User: What surface does this antibody Fv cover on its target, UPF0213 protein HQ_3675A from Haloquadratum walsbyi?

Target: MNDYHYVYIVECSDESLYTGYTTDVERRVREHNAGEGAKYTRGRTPVQLVHFECFDTRSAALSREHEIKSYTREKKQQLAEEGTDINQP

Starting Fv: VH: QVQLVQSGAEVKKPGASVKVSCKASGYTITTYRNNWMRQAPGQGLEWMGWIRAKRGTTTYADKFQGRVTFTLDTSISTAYMELSRLRSDDTAVYYCARNMGFIMPHIDLRGIWGQGTLVTVSS VL: DVVMTQSPLSLPVTLGQPASISCRSSQSVKRPSGNYQLHWYLQKPGQSPQLLIYLFRMRASGVPDRFSGSGSGTDFTLKISRVEAEDVGVYYCMQSKTKTYTFGQGTKLEIK

Predicted starting complex, target first:
Amino acid sequence: MNDYHYVYIVECSDESLYTGYTTDVERRVREHNAGEGAKYTRGRTPVQLVHFECFDTRSAALSREHEIKSYTREKKQQLAEEGTDINQP
Amino acid sequence: QVQLVQSGAEVKKPGASVKVSCKASGYTITTYRNNWMRQAPGQGLEWMGWIRAKRGTTTYADKFQGRVTFTLDTSISTAYMELSRLRSDDTAVYYCARNMGFIMPHIDLRGIWGQGTLVTVSS
Amino acid sequence: DVVMTQSPLSLPVTLGQPASISCRSSQSVKRPSGNYQLHWYLQKPGQSPQLLIYLFRMRASGVPDRFSGSGSGTDFTLKISRVEAEDVGVYYCMQSKTKTYTFGQGTKLEIK
């Protein structure tokens, strides 16, 4: 049984972007919106899922999460605005 | 229960326009991409583009650029596709769909598609 | 545009036997994370299409484990380990890597 590993971006109520890791994106978004998510999002609900990426391993997902967390807001927004979950060339 | 319900079949003459509606229930239409596809009789699927209200963005397939317009009326949770200057080869079933490539296994939103709308273009 | 080429276009199969459908993309559909933006849909007779496999190998919710996806480079395969009567329909691959999404031509699976 393979676990699915996701890196995701949510848009908060103040339009800020939060990047996280989870094995269940739907559950995690519900947790954020119930005030049971990250400290950053608790004062910024509701959140909306705007991007995700799926990985075979936890380590690959965490590496990508770290990379995305270093992005500017503009670059995160570019990821979220594409017709896919990756920006077009 | 998430559902997309499309408007009924239409018969049009060449040169006319058609506007197909796609009403969403059970979710917020502004959060997700609303895709449009078509399928000519006996043929395969063809992607026409998508619209997302949250950012007011649209993407049209090159083939339809200049002839198709997607709009949303968020007050009634309804997406629209308007295709102008109709030709006989525009005869097809038109589908709306959400989350074409962003479906996750744990979400009970398995790439929801509307039931399809037959548009027949004949003289 | 990325051209998606399926083979075979017609696939008669005996009940209980395996089936395999190929899809080739004219260019890479791989994103930097290593996942391919390649998906499979089934359109059963008289129905709207439904998602089977996303990101080349992930089964959508409710899809039986007799369906599996694989691939590398530009070549992808959908396999059904044991074909059942409800598997009849047209199978499409689709890519969402580029701005314009494109479908393969479809593979019609029939019970012979």
């Amino acid at each position: 049984m393979n676990d699915y590993h996701y890196v995701y971006i949510v848009e908060c109520s103040d339009e800020s972007l939060y990047t996280g890791y989870t094995t269940d994106v739907e559950r995690r978004v519900r947790e954020h919106n119930a005030g049971e998510g990250a400290k950053y999002t608790r004062g910024r609900t509701p959140v909306q899922l705007v991007h995700f990426e799926c990985f075979d391993t936890r380590s690959a997902a965490l590496s990508r999460e770290h990379e995305i967390k270093s992005y500017t807001r503009e670059k995160k927004q570019q990821l979220a605005e594409e017709g896919t979950d990756i920006n077009q060339p | 229960q998430v559902q997309l319900v499309q408007s009924g079949a239409e018969v049009k003459k060449p040169g006319a326009s058609v506007k197909v509606s796609c009403k969403a229930s059970g979710y917020t239409i502004t959060t997700y991409r609303n895709n449009w596809m078509r399928q000519a009789p006996g043929q395969g699927l063809e992607w026409m583009g998508w619209i997302r209200a949250k950012r007011g963005t649209t993407t049209y397939a090159d083939k339809f650029q200049g002839r198709v317009t997607f709009t949303l009326d968020t007050s009634i949770s309804t997406a629209y596709m308007e295709l102008s200057r109709l030709r006989s080869d525009d005869t097809a079933v038109y589908y709306c769909a959400r989350n074409m490539g962003f479906i996750m296994p744990h979400i009970d939103l398995r790439g929801i598609w509307g039931q399809g709308t037959l548009v027949t273009v004949s003289s | 545009d990325v051209v998606m080429t399926q083979s075979p276009l017609s696939l008669p199969v005996t009940l209980g036997q395996p089936a395999s459908i190929s899809c080739r993309s004219s260019q890479s559909v791989k994103r930097p994370s290593g996942n391919y933006q390649l998906h499979w849909y089934l359109q059963k007779p008289g129905q709207s299409p439904q998602l089977l496999i996303y990101l080349f190998r992930m089964r959508a919710s409710g899809v039986p484990d007799r369906f599996s996806g694989s691939g590398s480079g530009t070549d992808f395969t959908l396999k059904i380990s044991r074909v059942e009567a409800e598997d009849v329909g047209v199978y499409y691959c689709m890519q969402s890597k580029t701005k314009t999404y494109t479908f393969g031509q479809g593979t019609k699976l029939e019970i012979k």

Advisor: The surface in question combines strands bearing aromatic and aliphatic side chains with an acidic helix end and the polar C-terminal tail. The starting Fv has no reliable placement on it. Every structure and outcome here is computed, and none is measured. Residues are numbered sequentially along each chain, not by an antibody scheme.

User: What does heavy-chain Arg55Lys/Met104Asp with light-chain Gln37Phe do?

Advisor: Predicted binding is probably weaker, so the starting design remains the current lead. Neither version settles into a definite pose, so contacts cannot explain the difference.

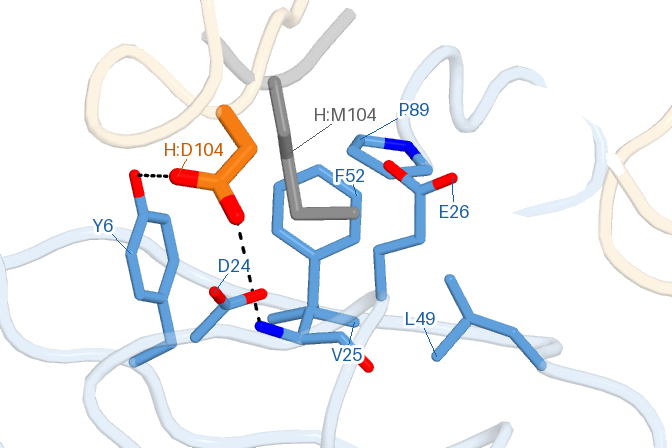
Heavy-chain Met104Asp is shown with the old side chain gray, the new one orange, and target residues including Leu49 and Phe52 blue. Here and below, any dashes link polar atoms that lie close in one sampled model; the text follows the consensus of the predictions, so the two can differ.

User: And heavy-chain Lys54Ile/Pro105Leu with light-chain Ser33Trp?

Advisor: The prediction is essentially unchanged, and the substitutions are dropped. Adding hydrophobic side chains to these loops leaves the placement uncertain.

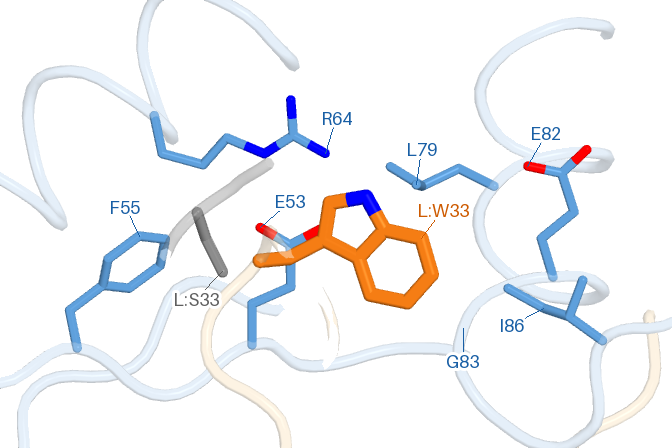
Light-chain Ser33Trp appears with target residues including Glu53, Phe55 and Glu82.

User: What about light-chain Pro32Asp/Gln37Tyr/Lys99Arg?

Advisor: This design is expected to be a stronger binder and becomes the current lead. A defined pose emerges, with light-chain Tyr37 in CDR-L1 resting against target Thr84. Light-chain Asp32 and Arg99 make no lasting contact. The tyrosine ring may offer a firmer packing surface than glutamine, though the trial does not isolate it.

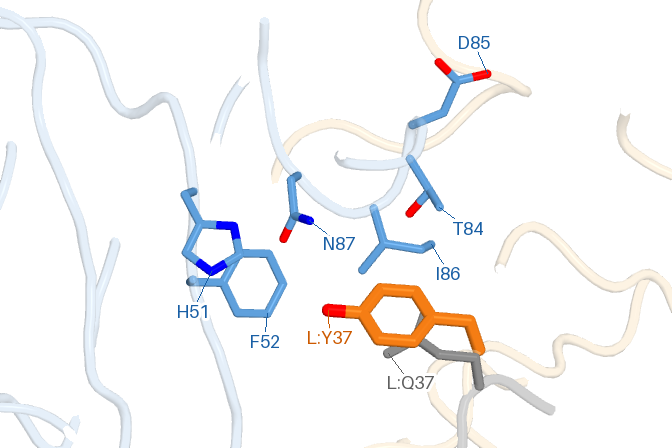
Light-chain Gln37Tyr is drawn with target residues including Phe52, Thr84 and Asp85.

User: How does heavy-chain Met100Leu/Phe102Ile with light-chain Tyr37His fare?

Advisor: It comes out behind in the prediction. In the current lead, heavy-chain Met100 lies against target Asp85 and hydrogen-bonds to it through its backbone, heavy-chain Phe102 meets target Phe52 and Ile86, and light-chain Tyr37 meets target Thr84. The variant has no dependable pose, perhaps because smaller side chains replace both large rings.

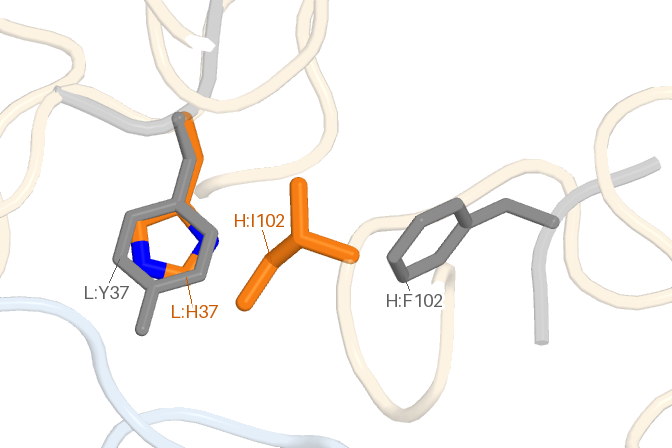
Heavy-chain Phe102Ile and light-chain Tyr37His are shown with the old binder overlaid on the new pose and no target residue close enough to draw.

User: What happens with heavy-chain Tyr32Leu/Asn99His and light-chain Lys97His?

Advisor: The set is computed to be probably unfavorable and is not kept. Heavy-chain positions 32 and 99 lose their packing against target Pro89 and Asp85, respectively. Light-chain His97 gains a hydrogen bond to target Gln88, but the Fv shifts, and heavy-chain Arg33 and Asn35 give up hydrogen bonds.

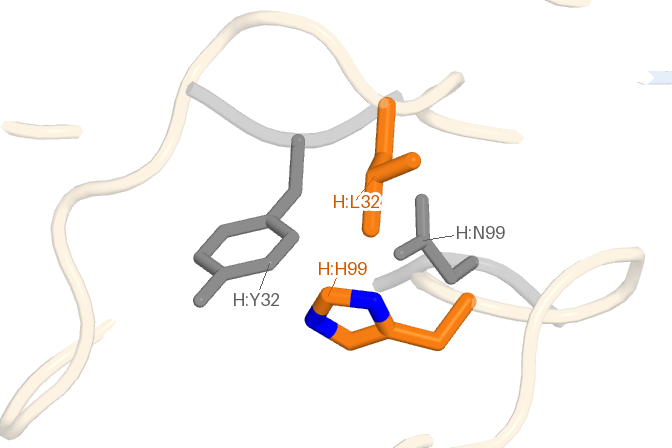
Heavy-chain Tyr32Leu/Asn99His is shown with the old binder overlaid on the new pose and no target residue within drawing range.

User: And heavy-chain Ile103Arg with light-chain Met58Leu/Tyr101His?

Advisor: Predicted binding is stronger, making this the current lead. Light-chain Leu58 in CDR-L2 sits against target Tyr4 and Cys54, as methionine does. Light-chain position 101 loses faint contacts, and heavy-chain position 103 has no persistent partner either way. The pose shifts and sheds other interactions, so the contacts do not explain the gain.

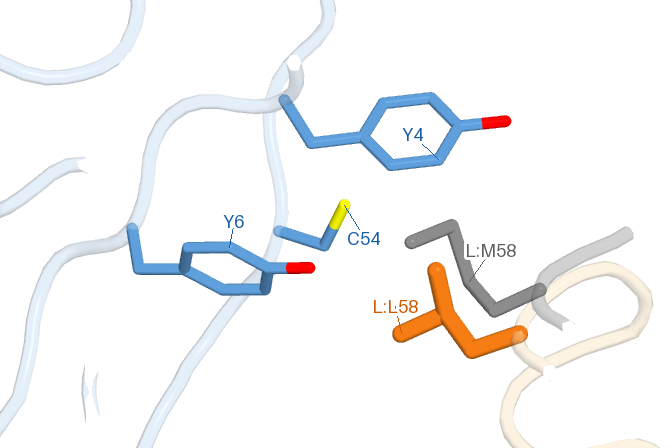
Light-chain Met58Leu appears with target Tyr4, Tyr6 and Cys54.

User: What does heavy-chain Arg52Asp/Arg55Lys/Asn99Leu do?

Advisor: It comes out ahead in the prediction and is carried forward as the current lead. Both CDR-H2 arginines surrender salt bridges to target Glu81, their replacements only graze the tail, and heavy-chain position 99 leaves target Asp85. However, the Fv moves, letting light-chain Asp32 and Ser33 hydrogen-bond to target Glu82. Backbone amides and a serine hydroxyl suit a carboxylate, so the new seating may outweigh the lost bridges.

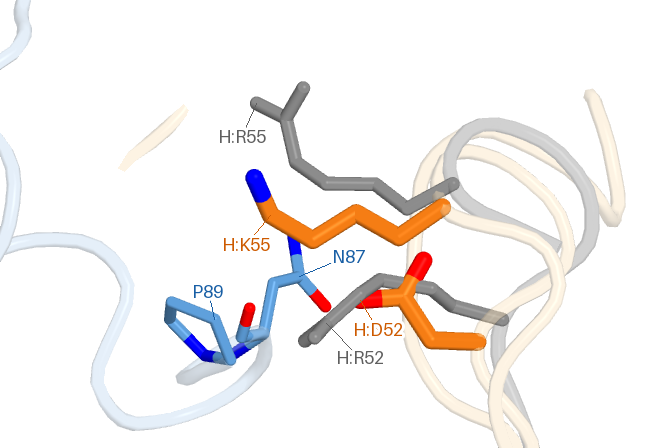
Heavy-chain Arg52Asp/Arg55Lys is shown with target Asn87 and Pro89, the old binder overlaid on the new pose.

User: How about heavy-chain Pro105Tyr with light-chain Asn35Phe/Tyr37Asn?

Advisor: This is expected to be a much weaker binder. In the current lead, light-chain Asn35 hydrogen-bonds to the backbone of target Phe52, while light-chain Tyr37 packs against and hydrogen-bonds to target Glu82. Phenylalanine lacks the polar group and asparagine lacks tyrosine's reach, which may be why no clear pose survives.

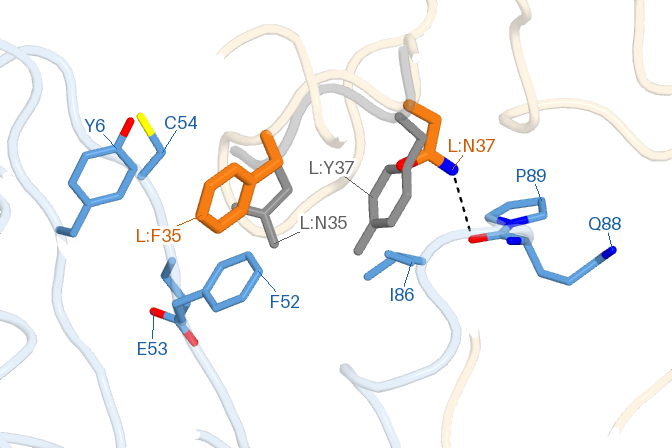
Light-chain Asn35Phe/Tyr37Asn appears with target residues including Phe52 and Glu53, the old binder overlaid on the new pose.

User: And heavy-chain Arg33Val/Lys55Glu with light-chain Leu58Tyr?

Advisor: It falls far behind in the prediction. The Fv adopts a different pose, and heavy-chain position 33 loses its backbone hydrogen bond to target Asn87. Light-chain Tyr58 retains target Tyr4 but trades target Phe52 for Cys54 and Phe55. Those local gains apparently cannot compensate for the rearrangement.

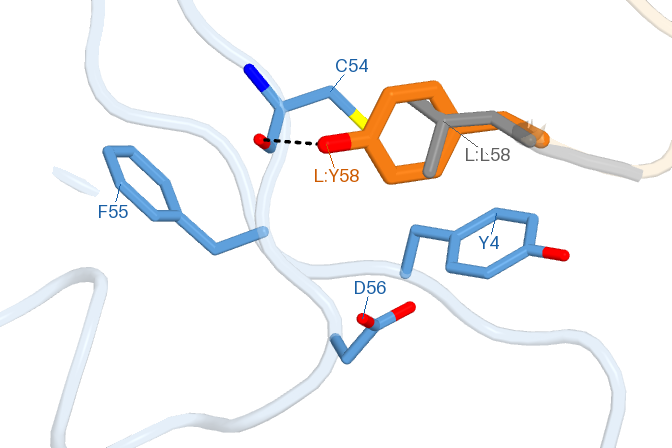
Light-chain Leu58Tyr is drawn with target Tyr4, Cys54, Phe55 and Asp56, the old binder overlaid on the new pose.

User: What about heavy-chain Arg33Tyr with light-chain Arg31Gly/Arg57Leu?

Advisor: Predicted binding is much weaker. As the pose shifts, heavy-chain Tyr33 lies against target Gln88 and Pro89, losing the bond to Asn87, and light-chain Gly31 scarcely reaches target Glu82. Light-chain Leu57 still meets target Tyr4 but lacks arginine's salt bridge to target Asp56 and hydrogen bond to the Cys54 backbone, plausibly a costly loss.

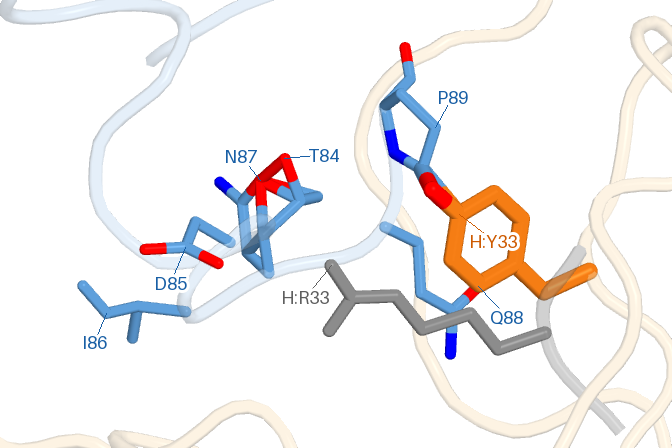
Heavy-chain Arg33Tyr appears with the target stretch from Thr84 to Pro89.

User: How does heavy-chain Phe102Val with light-chain Ser33His/Ser96Arg compare?

Advisor: It is computed to be strongly unfavorable. Heavy-chain Val102 keeps target Phe52 and picks up Leu49 and Val50, but loses Ile86. Light-chain Arg96 gains a salt bridge to target Asp85, and light-chain His33 bonds to target Glu53. Yet light-chain positions 32, 33 and 37 all lose hydrogen bonds to target Glu82, suggesting that this network matters more.

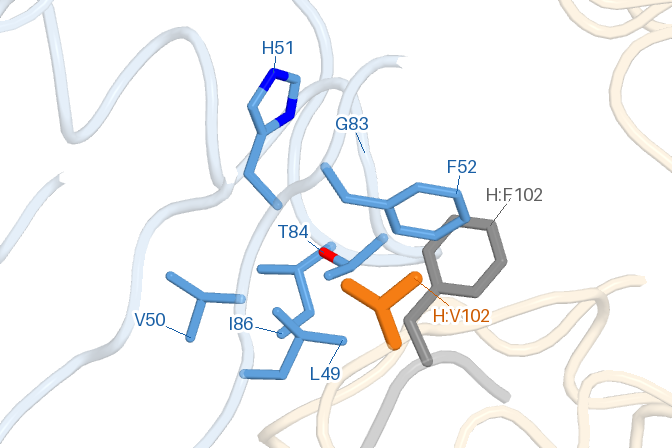
Heavy-chain Phe102Val is shown with target residues including Leu49, Phe52 and Ile86.

User: And heavy-chain Ile107Leu with light-chain Arg57Leu/Arg99Thr?

Advisor: A much weaker binder is expected. Heavy-chain position 107 leaves target Leu49, and the shifted pose separates heavy-chain Phe102 from target Phe52. Light-chain Leu57 nestles against target Tyr4, Cys54 and Phe55 but cannot pair with Asp56. Nonpolar packing may be a poor exchange for that charge interaction.

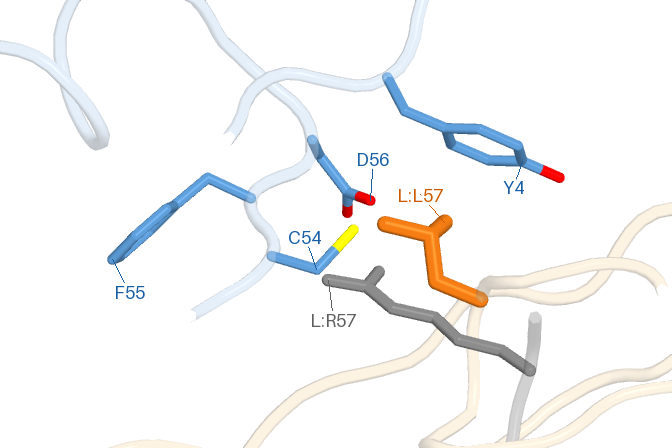
Light-chain Arg57Leu is drawn with target Tyr4, Cys54, Phe55 and Asp56.

User: What follows from heavy-chain Arg33Leu/Met104His with light-chain Arg31Thr?

Advisor: It comes out slightly behind in the prediction. Heavy-chain Leu33 lies along target Asp85 to Asn87, heavy-chain His104 exchanges target Leu49 for Val29 and Gln48, and light-chain Thr31 hydrogen-bonds to target Glu82. These gains may nearly offset the lost backbone bonds from light-chain Asp32 and Ser33 to that glutamate.

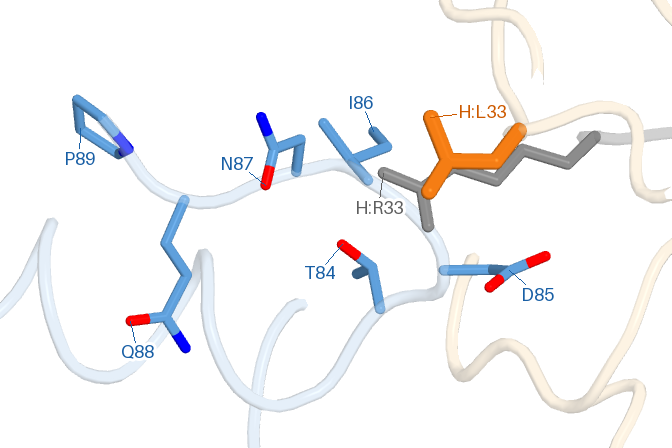
Heavy-chain Arg33Leu appears with target residues including Asp85, Ile86 and Asn87.

User: And heavy-chain Met104Leu with light-chain Arg31Gly/Lys97Arg?

Advisor: Predicted binding is about the same, so the current lead stays. Heavy-chain position 104 leaves target Leu49, and light-chain Gly31 only brushes target Glu82. The shifted Fv loses some packing against target Phe52 but gains heavy-chain contacts with target Glu26, Arg30 and Asp85, possibly an even trade.

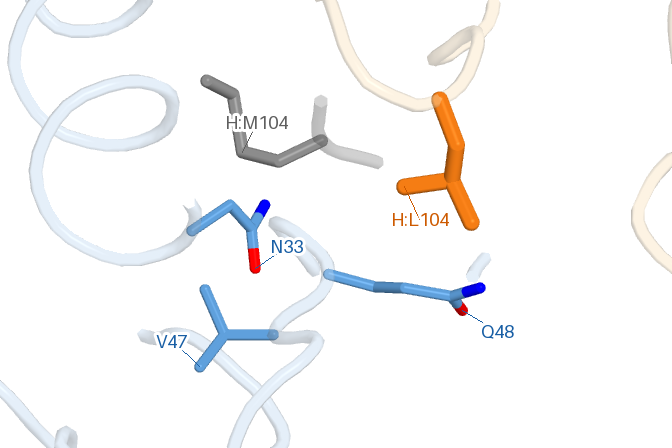
Heavy-chain Met104Leu is shown with target Asn33, Val47 and Gln48, the old binder overlaid on the new pose.

User: What does light-chain Leu58Met/Ser96Asn/Lys97Thr do?

Advisor: The combination is computed to be highly unfavorable. No reliable pose remains. Of these positions, only light-chain Leu58 steadily touches the target in the current lead, at Tyr4 and Phe52. Methionine there supports a pose in an earlier lead, however, so the cause is unclear.

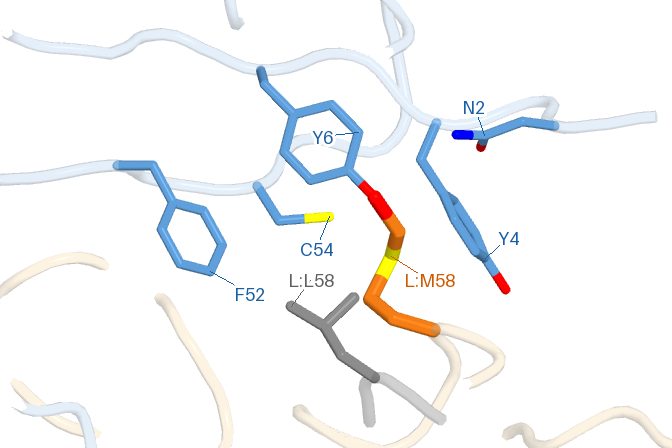
Light-chain Leu58Met is drawn with target residues including Tyr4, Phe52 and Cys54.

User: How about heavy-chain Thr31Asn with light-chain Arg31Tyr/Ser33Lys?

Advisor: Predicted binding is far weaker, and the placement becomes uncertain. In the current lead, the heavy-chain Thr31 backbone bonds to target Asn87, while light-chain Arg31 and Ser33 engage target Glu82. A long lysine may not fit where serine hydrogen-bonds at close range, although the other substitutions could contribute.

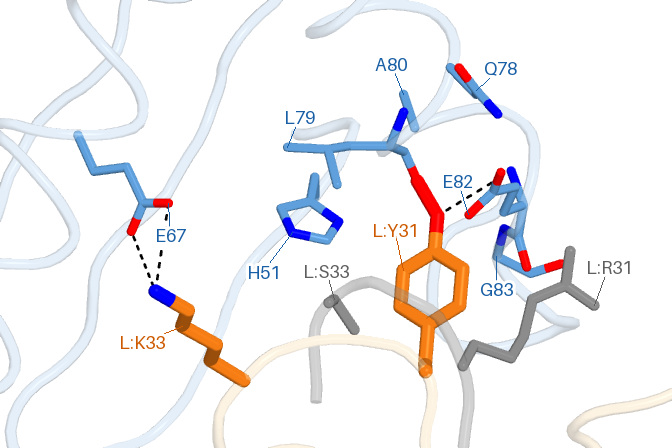
Light-chain Arg31Tyr/Ser33Lys appears with target residues including His51, Leu79 and Glu82.

User: And heavy-chain Trp50Ile/Asp52Ser with light-chain Tyr54Val?

Advisor: This lands far behind in the prediction. The heavy-chain positions have little target contact before or after. Light-chain Tyr54, a framework residue, rests against target Phe52, whereas valine meets target Ile86. The Fv shifts and CDR-L1 loses bonds to target Glu82, so the ring may help set the orientation.

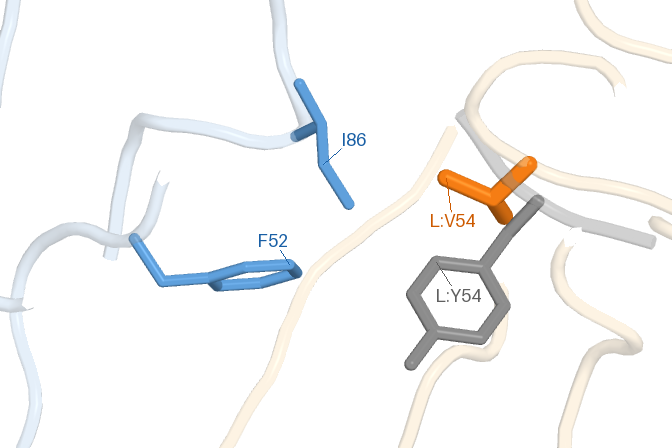
Light-chain Tyr54Val is shown with target Phe52 and Ile86.

User: What about light-chain Tyr54Ser/Arg59Tyr/His101Tyr?

Advisor: It is expected to be a far weaker binder, with no well-defined pose. In the current lead, light-chain Arg59 has no stable partner and light-chain His101 merely grazes target Asp85. Removing the light-chain Tyr54 ring from target Phe52 is therefore a plausible, though unisolated, cause.

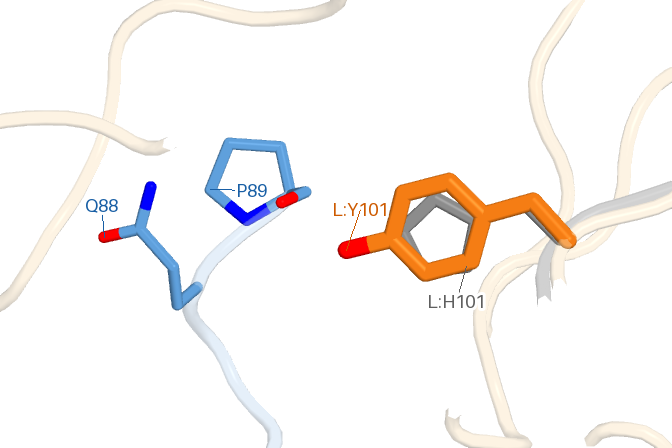
Light-chain His101Tyr is drawn with target Gln88 and Pro89, the old binder overlaid on the new pose.

User: Which design is best overall?

Advisor: It carries heavy-chain Arg52Asp/Arg55Lys/Asn99Leu/Ile103Arg and light-chain Pro32Asp/Gln37Tyr/Met58Leu/Lys99Arg/Tyr101His. Its predicted binding is far stronger than that of the start, with moderate confidence in the interface.

Final Fv: VH: QVQLVQSGAEVKKPGASVKVSCKASGYTITTYRNNWMRQAPGQGLEWMGWIDAKKGTTTYADKFQGRVTFTLDTSISTAYMELSRLRSDDTAVYYCARLMGFRMPHIDLRGIWGQGTLVTVSS VL: DVVMTQSPLSLPVTLGQPASISCRSSQSVKRDSGNYYLHWYLQKPGQSPQLLIYLFRLRASGVPDRFSGSGSGTDFTLKISRVEAEDVGVYYCMQSKTRTHTFGQGTKLEIK

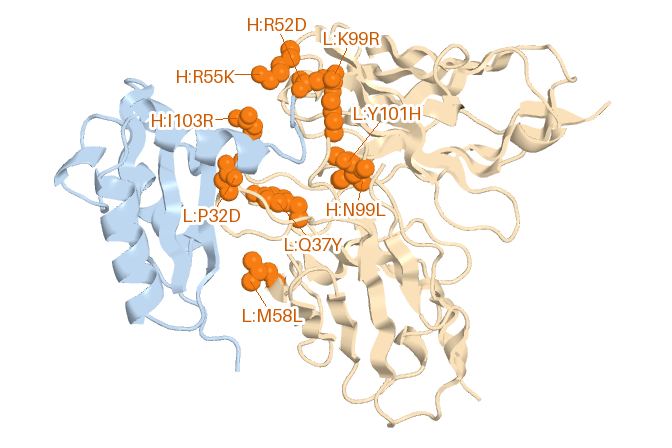
The whole final complex shows the target in pale blue and the binder in pale orange, with side chains that differ from the start as orange spheres.

User: What does this target want from a binder?

Advisor: The predictions favor aromatic and aliphatic cover over target Phe52, supplied by heavy-chain Phe102 and light-chain Tyr54, Leu55 and Leu58, with heavy-chain Met104 and Ile107 against target Leu49. Around that patch they favor well-placed polar groups. Light-chain Tyr37, a small Ser33 and the Asp32 backbone hold target Glu82. Light-chain Asn35 bonds to the target Phe52 backbone, light-chain Arg57 pairs with target Asp56, and the backbones of heavy-chain Thr31 and Arg33 meet target Asn87.

Because the substitutions come in groups, individual preferences are inferences. Heavy-chain Met104 and light-chain Arg31 appear replaceable in some combinations. The predictions disfavor sets that shrink the interface aromatics, remove the charge at light-chain position 57, or put bulky residues into the established CDR-L1 hydrogen-bond network, even when new contacts form elsewhere.